Editing an antibody Fv against a DUF2442 domain

The binder covers a surface of the DUF2442 domain-containing protein from Methylococcales that spans strands bearing charged side chains, a neighbouring hydrophobic patch and the C-terminal loop. All structures and outcomes here come from computation, and none has been measured in an experiment.

Target: MSSSKLGKHISEVEVTGITEYGIWILIRGREYFLSYDKFPWFRGQPSEIVCHVREETPGHLYWPKLDVDSSLEIIEHPERFPLVSA

Starting design: VH: EVQLVESGAEVKKPGASVKVSCKASGYDSIYLPIHWVRQAPGQRLEWMGWIKIYNGETKYSQKFQDRVTITRDTSASTAYMELSSLRSEDTAIYYCARQRRSSMAGRSPHGIHNLEYWGQGTLVTVSS VL: QSALTQPASVSGSPGQSITISCTGTSSDVGRYRYYSWFQQHPGKAPKLMLYDTSKRPSGVSSRFSGSKSGNTASLTISGLQAEDEADYYCSSDAGNDTVVFGGGTKLTVL

Predicted structure:
């Protein structure tokens, strides 16, 4: 999904790859790998859903069709936000 | 900011139908369920069902499924609840509501009931 | 189908703490994992006071706290004030992305 350039919601976020083990996402010029083990929300999801992401403010992300938000802090430091057991 | 604005009060006769609208602001409101909840005078809250505006997906309460139809108009960001074959016991305030957004920081897989945003309520009076 | 049982009423004096219970029936889902709580003043829409059993939305006083033990959730209001007098409803996921509300509890501040 490409960055949006319309009005107040200029975005520099894009999912650049979906792999067997996780997704690649470009955020403000840097690439991050979000493994399914640390970010299970993406596991098994159609690419259209995973790629539909927006940056609402710098470093703050929302996936509307997954109904989940995230942030650079969570992406860079997932150990600070431990998963609840399934 | 999420706001839910409902249509005005209605007076109906038994056997008629009523259709209440709920206009939802906020970019994410078309993706999250918009619920309908009613409350008869002095009575408990009753969940009726929900719709996702963007794709039309619905769920209905078993109690209401035979008489309620929930629909939407995506371009207007609006949900509708139609209750048919009205009876006097259908006299109630009808609310629309939307759940709060989920976060990777907080961790609830079952947040459908976390209804943070509510419309002002629509009084429907059924009298002969 | 699924039901959440609350006491019909509870009372307390200004400055006291009170607790309102919400119990899921063991015969239905058997597992109410997360709860929400709503405050409703007369003539007003419900207001979400607690979500995910114990979390407060922004702007909700820390006097409101929540917990769960077994299949019973609890809302505790400390330092009771006159404006806390209202109806309180619990709610949970009843399975299959459906919703259930408790019957409500009228809190009277004496």
């Amino acid at each position: 999904m490409s960055s949006s350039k319309l009005g107040k919601h200029i975005s520099e976020v894009e999912v650049t790859g979906i792999t067997e083990y996780g997704i690649w996402i470009l955020i403000r010029g840097r690439e991050y790998f979000l493994s399914y083990d640390k970010f299970p929300w993406f596991r098994g999801q159609p690419s259209e859903i995973v790629c539909h992401v927006r940056e609402e403010t710098p470093g703050h992300l929302y996936w509307p069709k997954l109904d989940v938000d995230s942030s650079l802090e969570i992406i860079e430091h997932p150990e600070r936000f431990p998963l609840v057991s399934a | 900011e999420v706001q839910l604005v409902e249509s005005g009060a209605e007076v109906k006769k038994p056997g008629a139908s009523v259709k209440v609208s709920c206009k939802a602001s906020g970019y994410d409101s078309i993706y999250l369920p918009i619920h309908w909840v009613r409350q008869a005078p002095g009575q408990r809250l009753e969940w009726m069902g929900w719709i996702k505006i963007y794709n039309g997906e619905t769920k209905y309460s078993q109690k209401f499924q035979d008489r309620v139809t929930i629909t939407r108009d995506t371009s207007a960001s609006t949900a509708y609840m139609e209750l048919s074959s009205l009876r006097s016991e259908d006299t109630a305030i009808y609310y629309c509501a939307r759940q709060r957004r989920s976060s990777m920081a907080g961790r609830s897989p079952h947040g459908i009931h976390n209804l943070e945003y509510w419309g002002q309520g629509t009084l429907v009076t059924v009298s002969s | 189908q699924s039901a959440l049982t609350q006491p019909a009423s509870v009372s307390g004096s200004p400055g006291q703490s009170i607790t309102i219970s919400c119990t899921g029936t063991s015969s239905d889902v058997g597992r109410y994992r997360y709860y929400s709580w709503f405050q409703q003043h007369p003539g007003k829409a419900p207001k979400l006071m607690l979500y995910d059993t114990s979390k407060r939305p922004s702007g909700v006083s820390s006097r409101f706290s929540g917990s769960k033990s077994g299949n019973t959730a609890s809302l505790t209001i400390s330092g009771l004030q006159a404006e806390d007098e209202a109806d309180y409803y619990c709610s949970s996921d009843a399975g299959n992305d459906t919703v259930v509300f408790g019957g409500g509890t009228k809190l009277t501040v004496l």

Numbering is sequential along each chain. At the start, CDR-H3 pairs its backbone with target Asp69 and sets VH Met104 among target Phe39, Trp41, Phe42, Trp63, Val68 and Ile74. CDR-H1 lies over target Tyr62, Pro64 and Lys65. Each design is made from, and compared with, the best so far, called the incumbent.

The first design changes VH Leu32 to Pro and is expected to be a stronger binder. Both residues rest against target Asp67, so the differences lie elsewhere. VH Ser102 gains a backbone hydrogen bond to that aspartate, and VH Asp28 forms a salt bridge with target Arg54 as VH Tyr27 leaves it. Proline restricts the backbone and may settle CDR-H1 into a useful shape. The edit is carried forward.

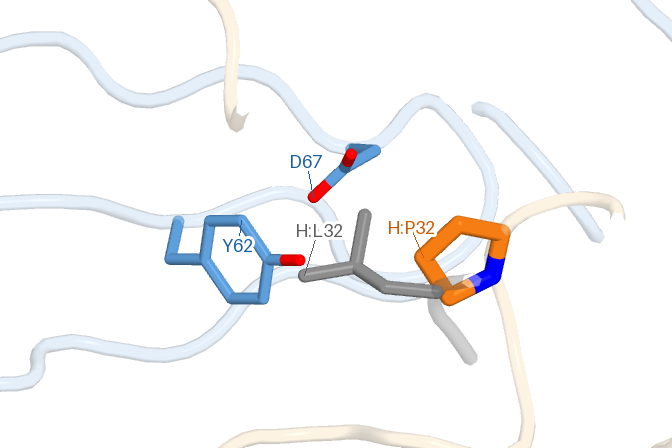
VH Leu32 to Pro, with the old side chain in gray, the new one in orange, and target Tyr62 and Asp67 in blue. The close-ups each come from a single predicted structure, whose polar contacts are dashed; the text goes by what most predictions agree on, which may be fewer bonds.

Combining VH Gly106 to Leu with VH Arg107 to Thr is expected to give a much weaker binder. The glycine's backbone hydrogen bond to target Val84 disappears, and leucine finds no lasting partner. Arginine brushes target Trp41, Leu83 and Val84, whereas threonine grazes only Trp41. The hold on the C-terminal loop seems to loosen, though either edit could be responsible.

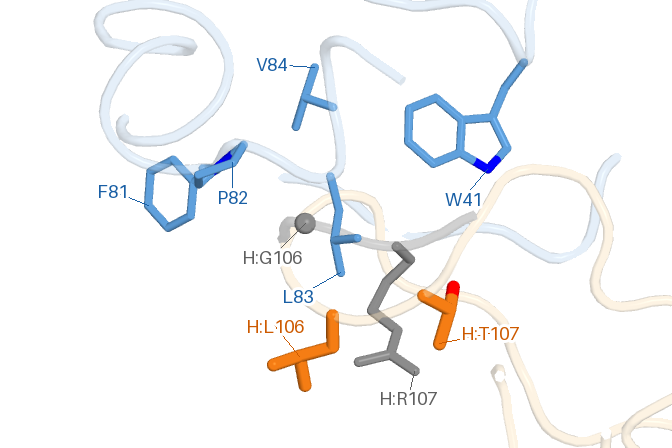
VH Gly106 to Leu and Arg107 to Thr, near target Trp41 and Phe81 through Val84.

With VH Arg101 to His, the expectation is a far weaker binder. Arginine forms salt bridges with target Glu56 and Asp69 and lies against Tyr62. The variant cannot be placed reliably, so its contacts are unknown, but a shorter, mostly neutral histidine probably cannot span the two acids.

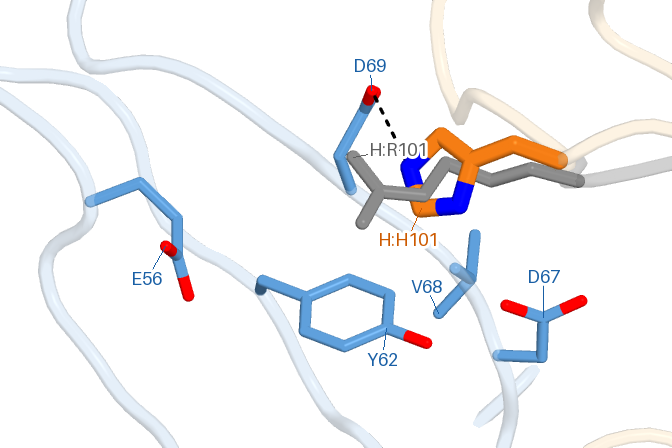
VH Arg101 to His, with target Glu56, Tyr62 and Asp69.

VH Asp28 to Met together with VH Gly106 to Ser is expected to make a stronger binder. Methionine gives up the salt bridge to target Arg54, but removes a negative charge near Glu56 and extends the contact from Tyr62 to Pro64 while still touching Arg54. Serine loses the backbone bond to target Val84, while VH Arg107 gains contact with target Phe81 and Pro82. Better packing and less repulsion are plausible causes, but neither edit is tested alone. Both join the incumbent.

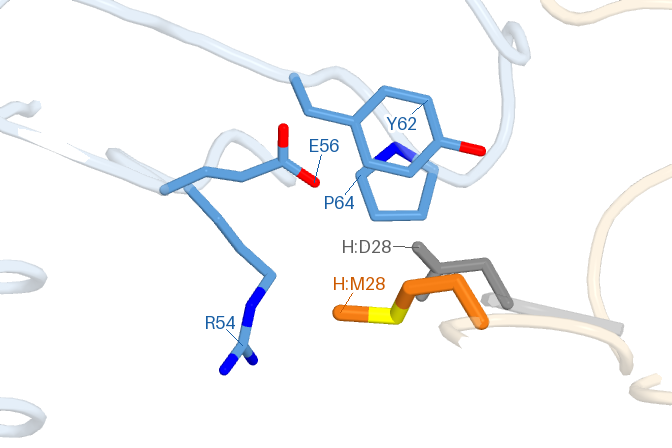
VH Asp28 to Met, among target Arg54, Glu56, Tyr62 and Pro64.

A design carrying VH Ser102 to Gln, VH Ser108 to Tyr and VL Tyr34 to Asp is expected to be a stronger binder. Glutamine keeps the backbone bonds to target Asp67 and Asp69, and also hydrogen bonds to Trp41. Where VH Ser108 only skims that tryptophan, the new tyrosine leans on target Val84. The VL edit removes a hydrogen bond to the same valine's backbone. The gains appear to outweigh the losses, with no single edit isolated, and all three are kept.

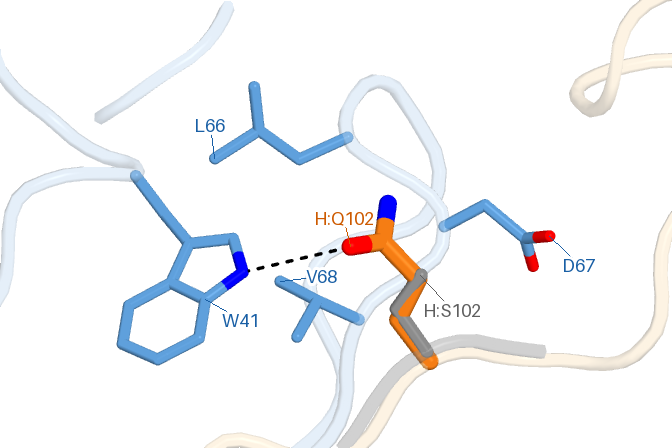
VH Ser102 to Gln, beside target Trp41, Asp67 and Val68.

Changing VH Met28 to Leu, VH Tyr54 to Leu and VH Arg101 to His yields what is expected to be a much weaker binder. VH Leu28 retains target Tyr62 but not Arg54 or Pro64, and VH Leu54 loses the tyrosine's contact with target Lys65. Histidine hydrogen bonds to target Asp67 and Asp69, but the salt bridges are gone. That fits the result for histidine alone, although the leucines may add to the cost.

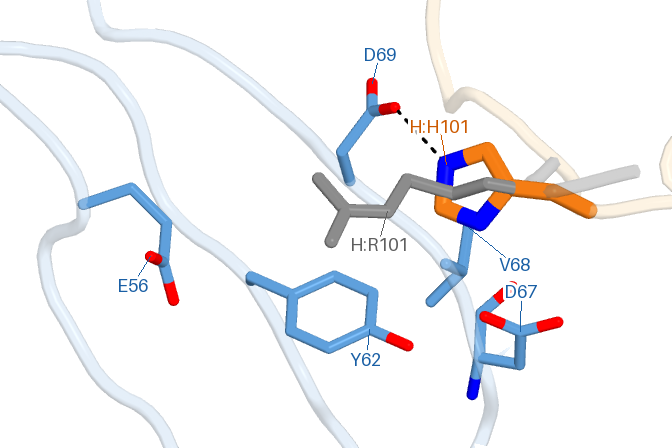
VH Arg101 to His, shown with target Glu56, Tyr62, Asp67 and Asp69.

For VH Tyr27 to Ala, VH Tyr31 to Leu and VH Tyr54 to Thr, a far weaker binder is expected. Alanine loses the hydrogen bond to target Glu56, leucine trades target His52 and Pro64 for Leu66, and threonine has no stable contact with target Lys65. The unedited VH Met28 also comes away from its patch. Removing these broad rings may change how the whole of CDR-H1 sits.

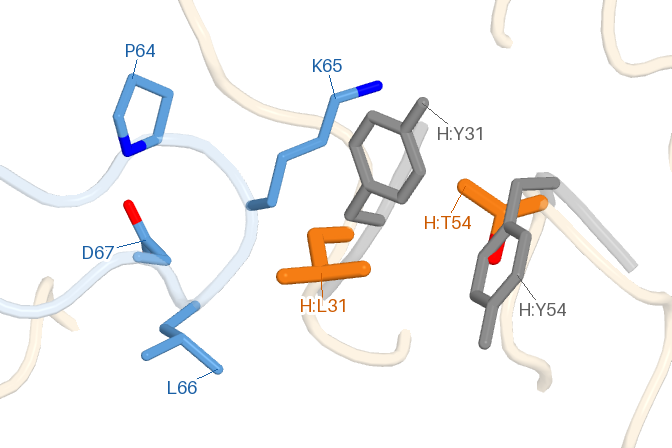
VH Tyr31 to Leu and Tyr54 to Thr near target Pro64, Lys65 and Leu66, with the old binder laid onto the new pose.

The next design takes VH Tyr31 to Met, VH Ala105 to Val and VH Tyr108 to His, and is expected to be a much weaker binder. In the incumbent, the first position meets target His52, Pro64 and Lys65, the second Ile74 and Phe81, and the third Val84. No dependable bound arrangement emerges for the variant, so contacts cannot say which edit matters.

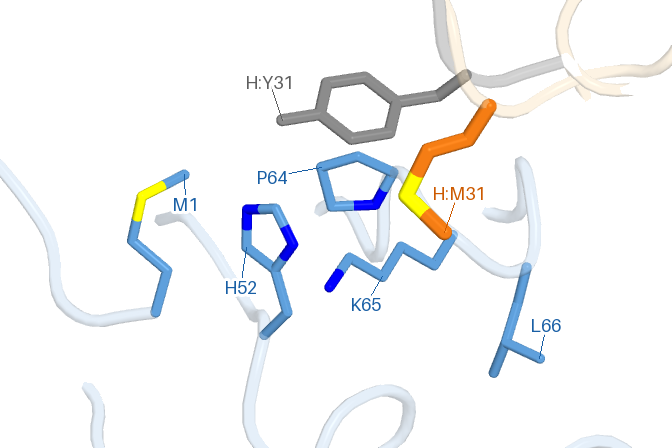
VH Tyr31 to Met near target His52, Pro64 and Lys65, with the variant laid onto the earlier design's pose.

On its own, VH Tyr31 to Arg is expected to produce a far weaker binder. Arginine keeps target Lys65 but loses His52 and Pro64, and VH Tyr27 parts from target Glu56. A flexible, positive side chain beside a lysine is probably a poor substitute for a flat ring against histidine and proline.

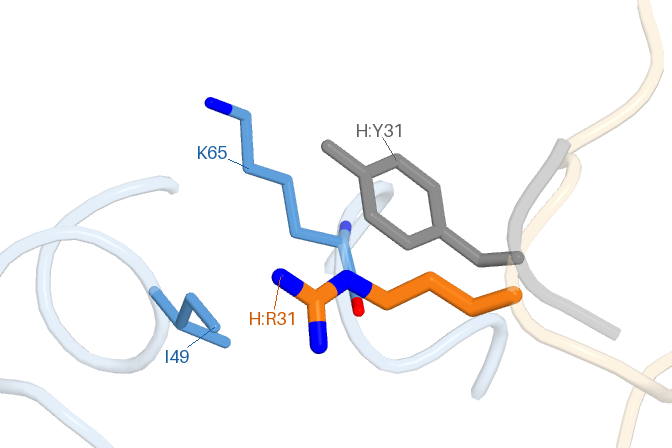
VH Tyr31 to Arg near target Ile49 and Lys65, with the old binder laid onto the new pose.

After VH Tyr27 to Met, the design is expected to be a weaker binder, by a smaller margin. Tyrosine touches target Glu56 and hydrogen bonds to it, while methionine has no hydroxyl to offer and makes no consistent contact. VH Met28 also loses target Arg54, Tyr62 and Pro64, suggesting that the tyrosine helps position its neighbour.

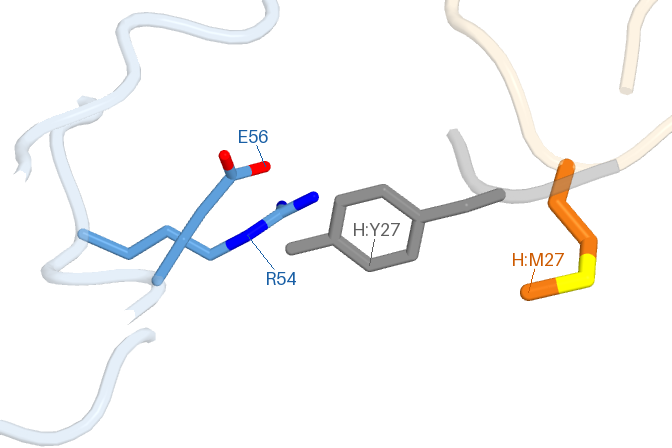
VH Tyr27 to Met, alongside target Arg54 and Glu56.

VH Tyr31 to Glu gives a design expected to be a much weaker binder. Glutamate misses target His52 and only grazes Pro64 and Lys65, forming no salt bridge with the lysine. VH Tyr27 again loses target Glu56. Since both charges fare badly here, the ring's shape is the likely requirement.

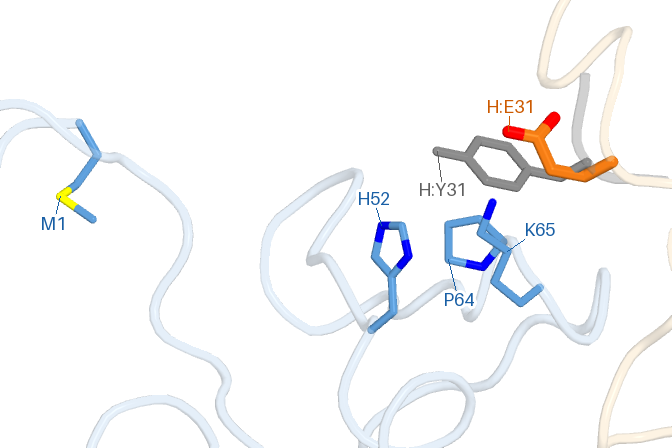
VH Tyr31 to Glu, with target His52, Pro64 and Lys65.

Taken together, VH Met28 to Asp, VH Pro32 to Leu and VH Gln102 to Arg are expected to make a far weaker binder. The first two restore starting residues: aspartate keeps only target Tyr62, and leucine still touches Asp67. Arginine gains a salt bridge to target Asp67 but loses the backbone bond to it and the hydrogen bond to Trp41. VH Arg101 also loses its bridge to target Asp69. The new charge pair apparently cannot cover these combined losses.

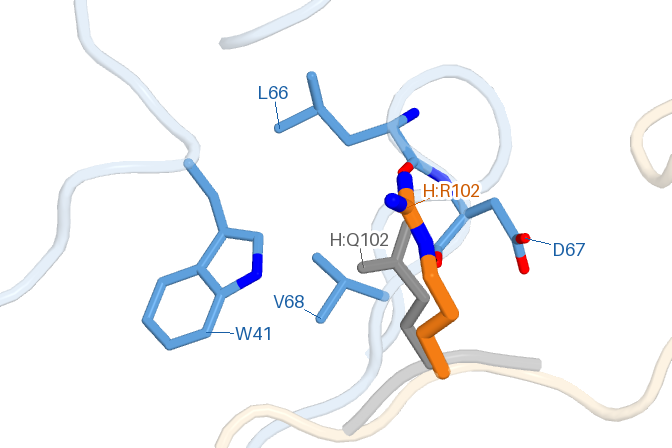
VH Gln102 to Arg, next to target Trp41, Asp67 and Val68.

From VH Ala105 to Pro, a much weaker binder is expected. Alanine's small side chain fits against target Ile74 and Phe81, while the variant's placement is too uncertain to read. Proline may crowd this spot or distort the backbone beside VH Met104.

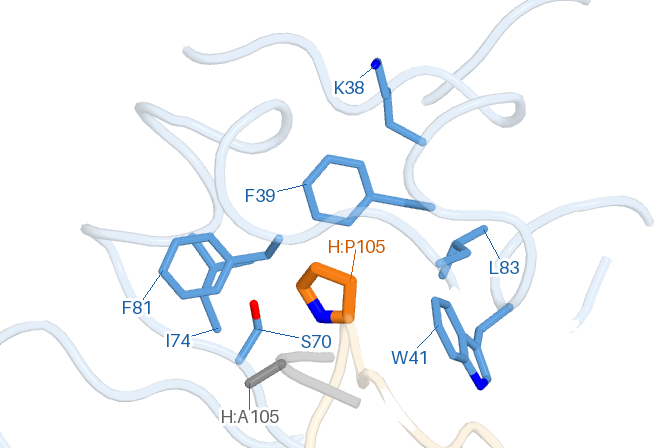
VH Ala105 to Pro, among target Phe39, Trp41, Ile74 and Phe81.

Pairing VH Tyr54 to Arg with VH Arg107 to Phe is expected to give a far weaker binder. In the incumbent, the tyrosine lies against target Lys65, and the arginine touches target Val84 and shares a backbone hydrogen bond with it. The variant has no trustworthy modelled complex, so repulsion between the new arginine and the lysine is only one possible cause.

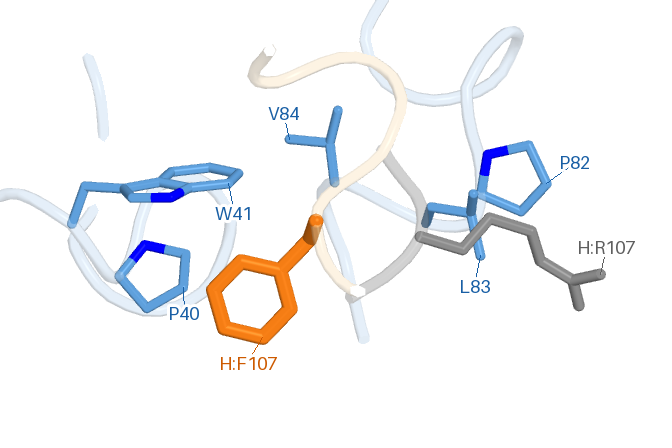
VH Arg107 to Phe, near target Trp41, Pro82, Leu83 and Val84.

With VH Arg107 to Leu alone, the design is expected to be a much weaker binder. Leucine preserves the backbone bond to target Val84 and shifts its packing to Pro82. Further away, VH Gln99 loses its hydrogen bond to target Asp67, and VL Arg33 leaves target Ala86. The local contacts do not explain so large a drop, and arginine may help shape the loop.

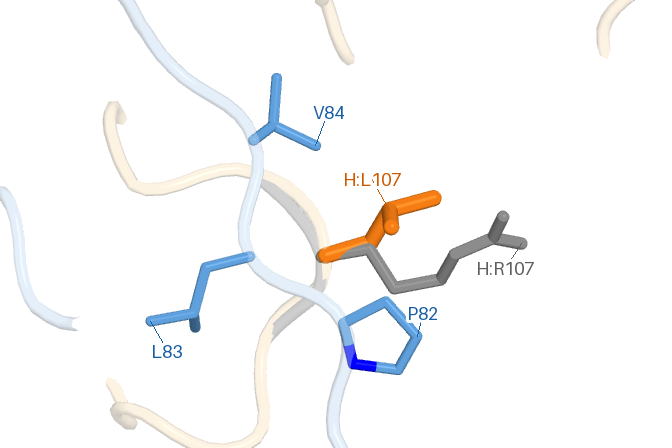
VH Arg107 to Leu, beside target Pro82, Leu83 and Val84.

The best design overall is the fifth, which is expected to be a much stronger binder than the start and has a confidently predicted interface. It carries VH Asp28 to Met, Leu32 to Pro, Ser102 to Gln, Gly106 to Ser and Ser108 to Tyr, plus VL Tyr34 to Asp.

Final design: VH: EVQLVESGAEVKKPGASVKVSCKASGYMSIYPPIHWVRQAPGQRLEWMGWIKIYNGETKYSQKFQDRVTITRDTSASTAYMELSSLRSEDTAIYYCARQRRQSMASRYPHGIHNLEYWGQGTLVTVSS VL: QSALTQPASVSGSPGQSITISCTGTSSDVGRYRDYSWFQQHPGKAPKLMLYDTSKRPSGVSSRFSGSKSGNTASLTISGLQAEDEADYYCSSDAGNDTVVFGGGTKLTVL

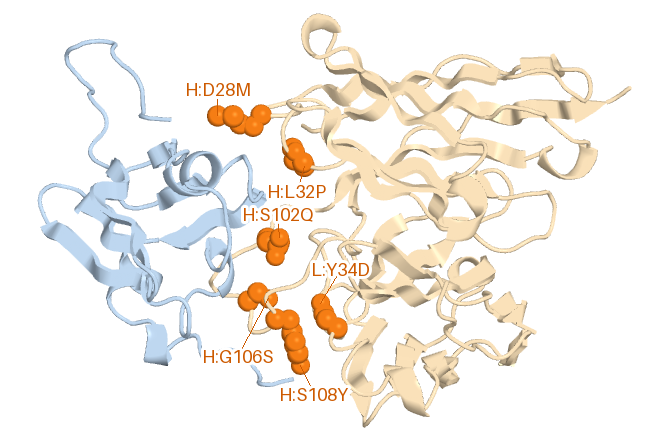
The whole final complex, with the target in pale blue, the binder in pale orange and side chains that differ from the start as orange spheres.

The predictions favor a CDR-H3 that pairs its backbone with target Asp67 and Asp69, with VH Arg101 bridging target Glu56 and Asp69, a small alanine at VH 105 and arginine at VH 107. VH Met104 occupies the hydrophobic patch, though no edit tests it. In CDR-H1 they favor a hydrogen-bonding tyrosine at VH 27, a tyrosine ring at VH 31 and proline at VH 32. Support for VH Met28, Tyr54, Gln102 and Tyr108 is less direct, coming only from combined edits.

The predictions disfavor a charge at VH 31, proline at VH 105, and the shorter or nonpolar replacements tried for the two arginines. They also argue against trading existing contacts for an extra salt bridge: VH Arg98 gains one to target Asp67 in several designs, and each is expected to be a weaker binder.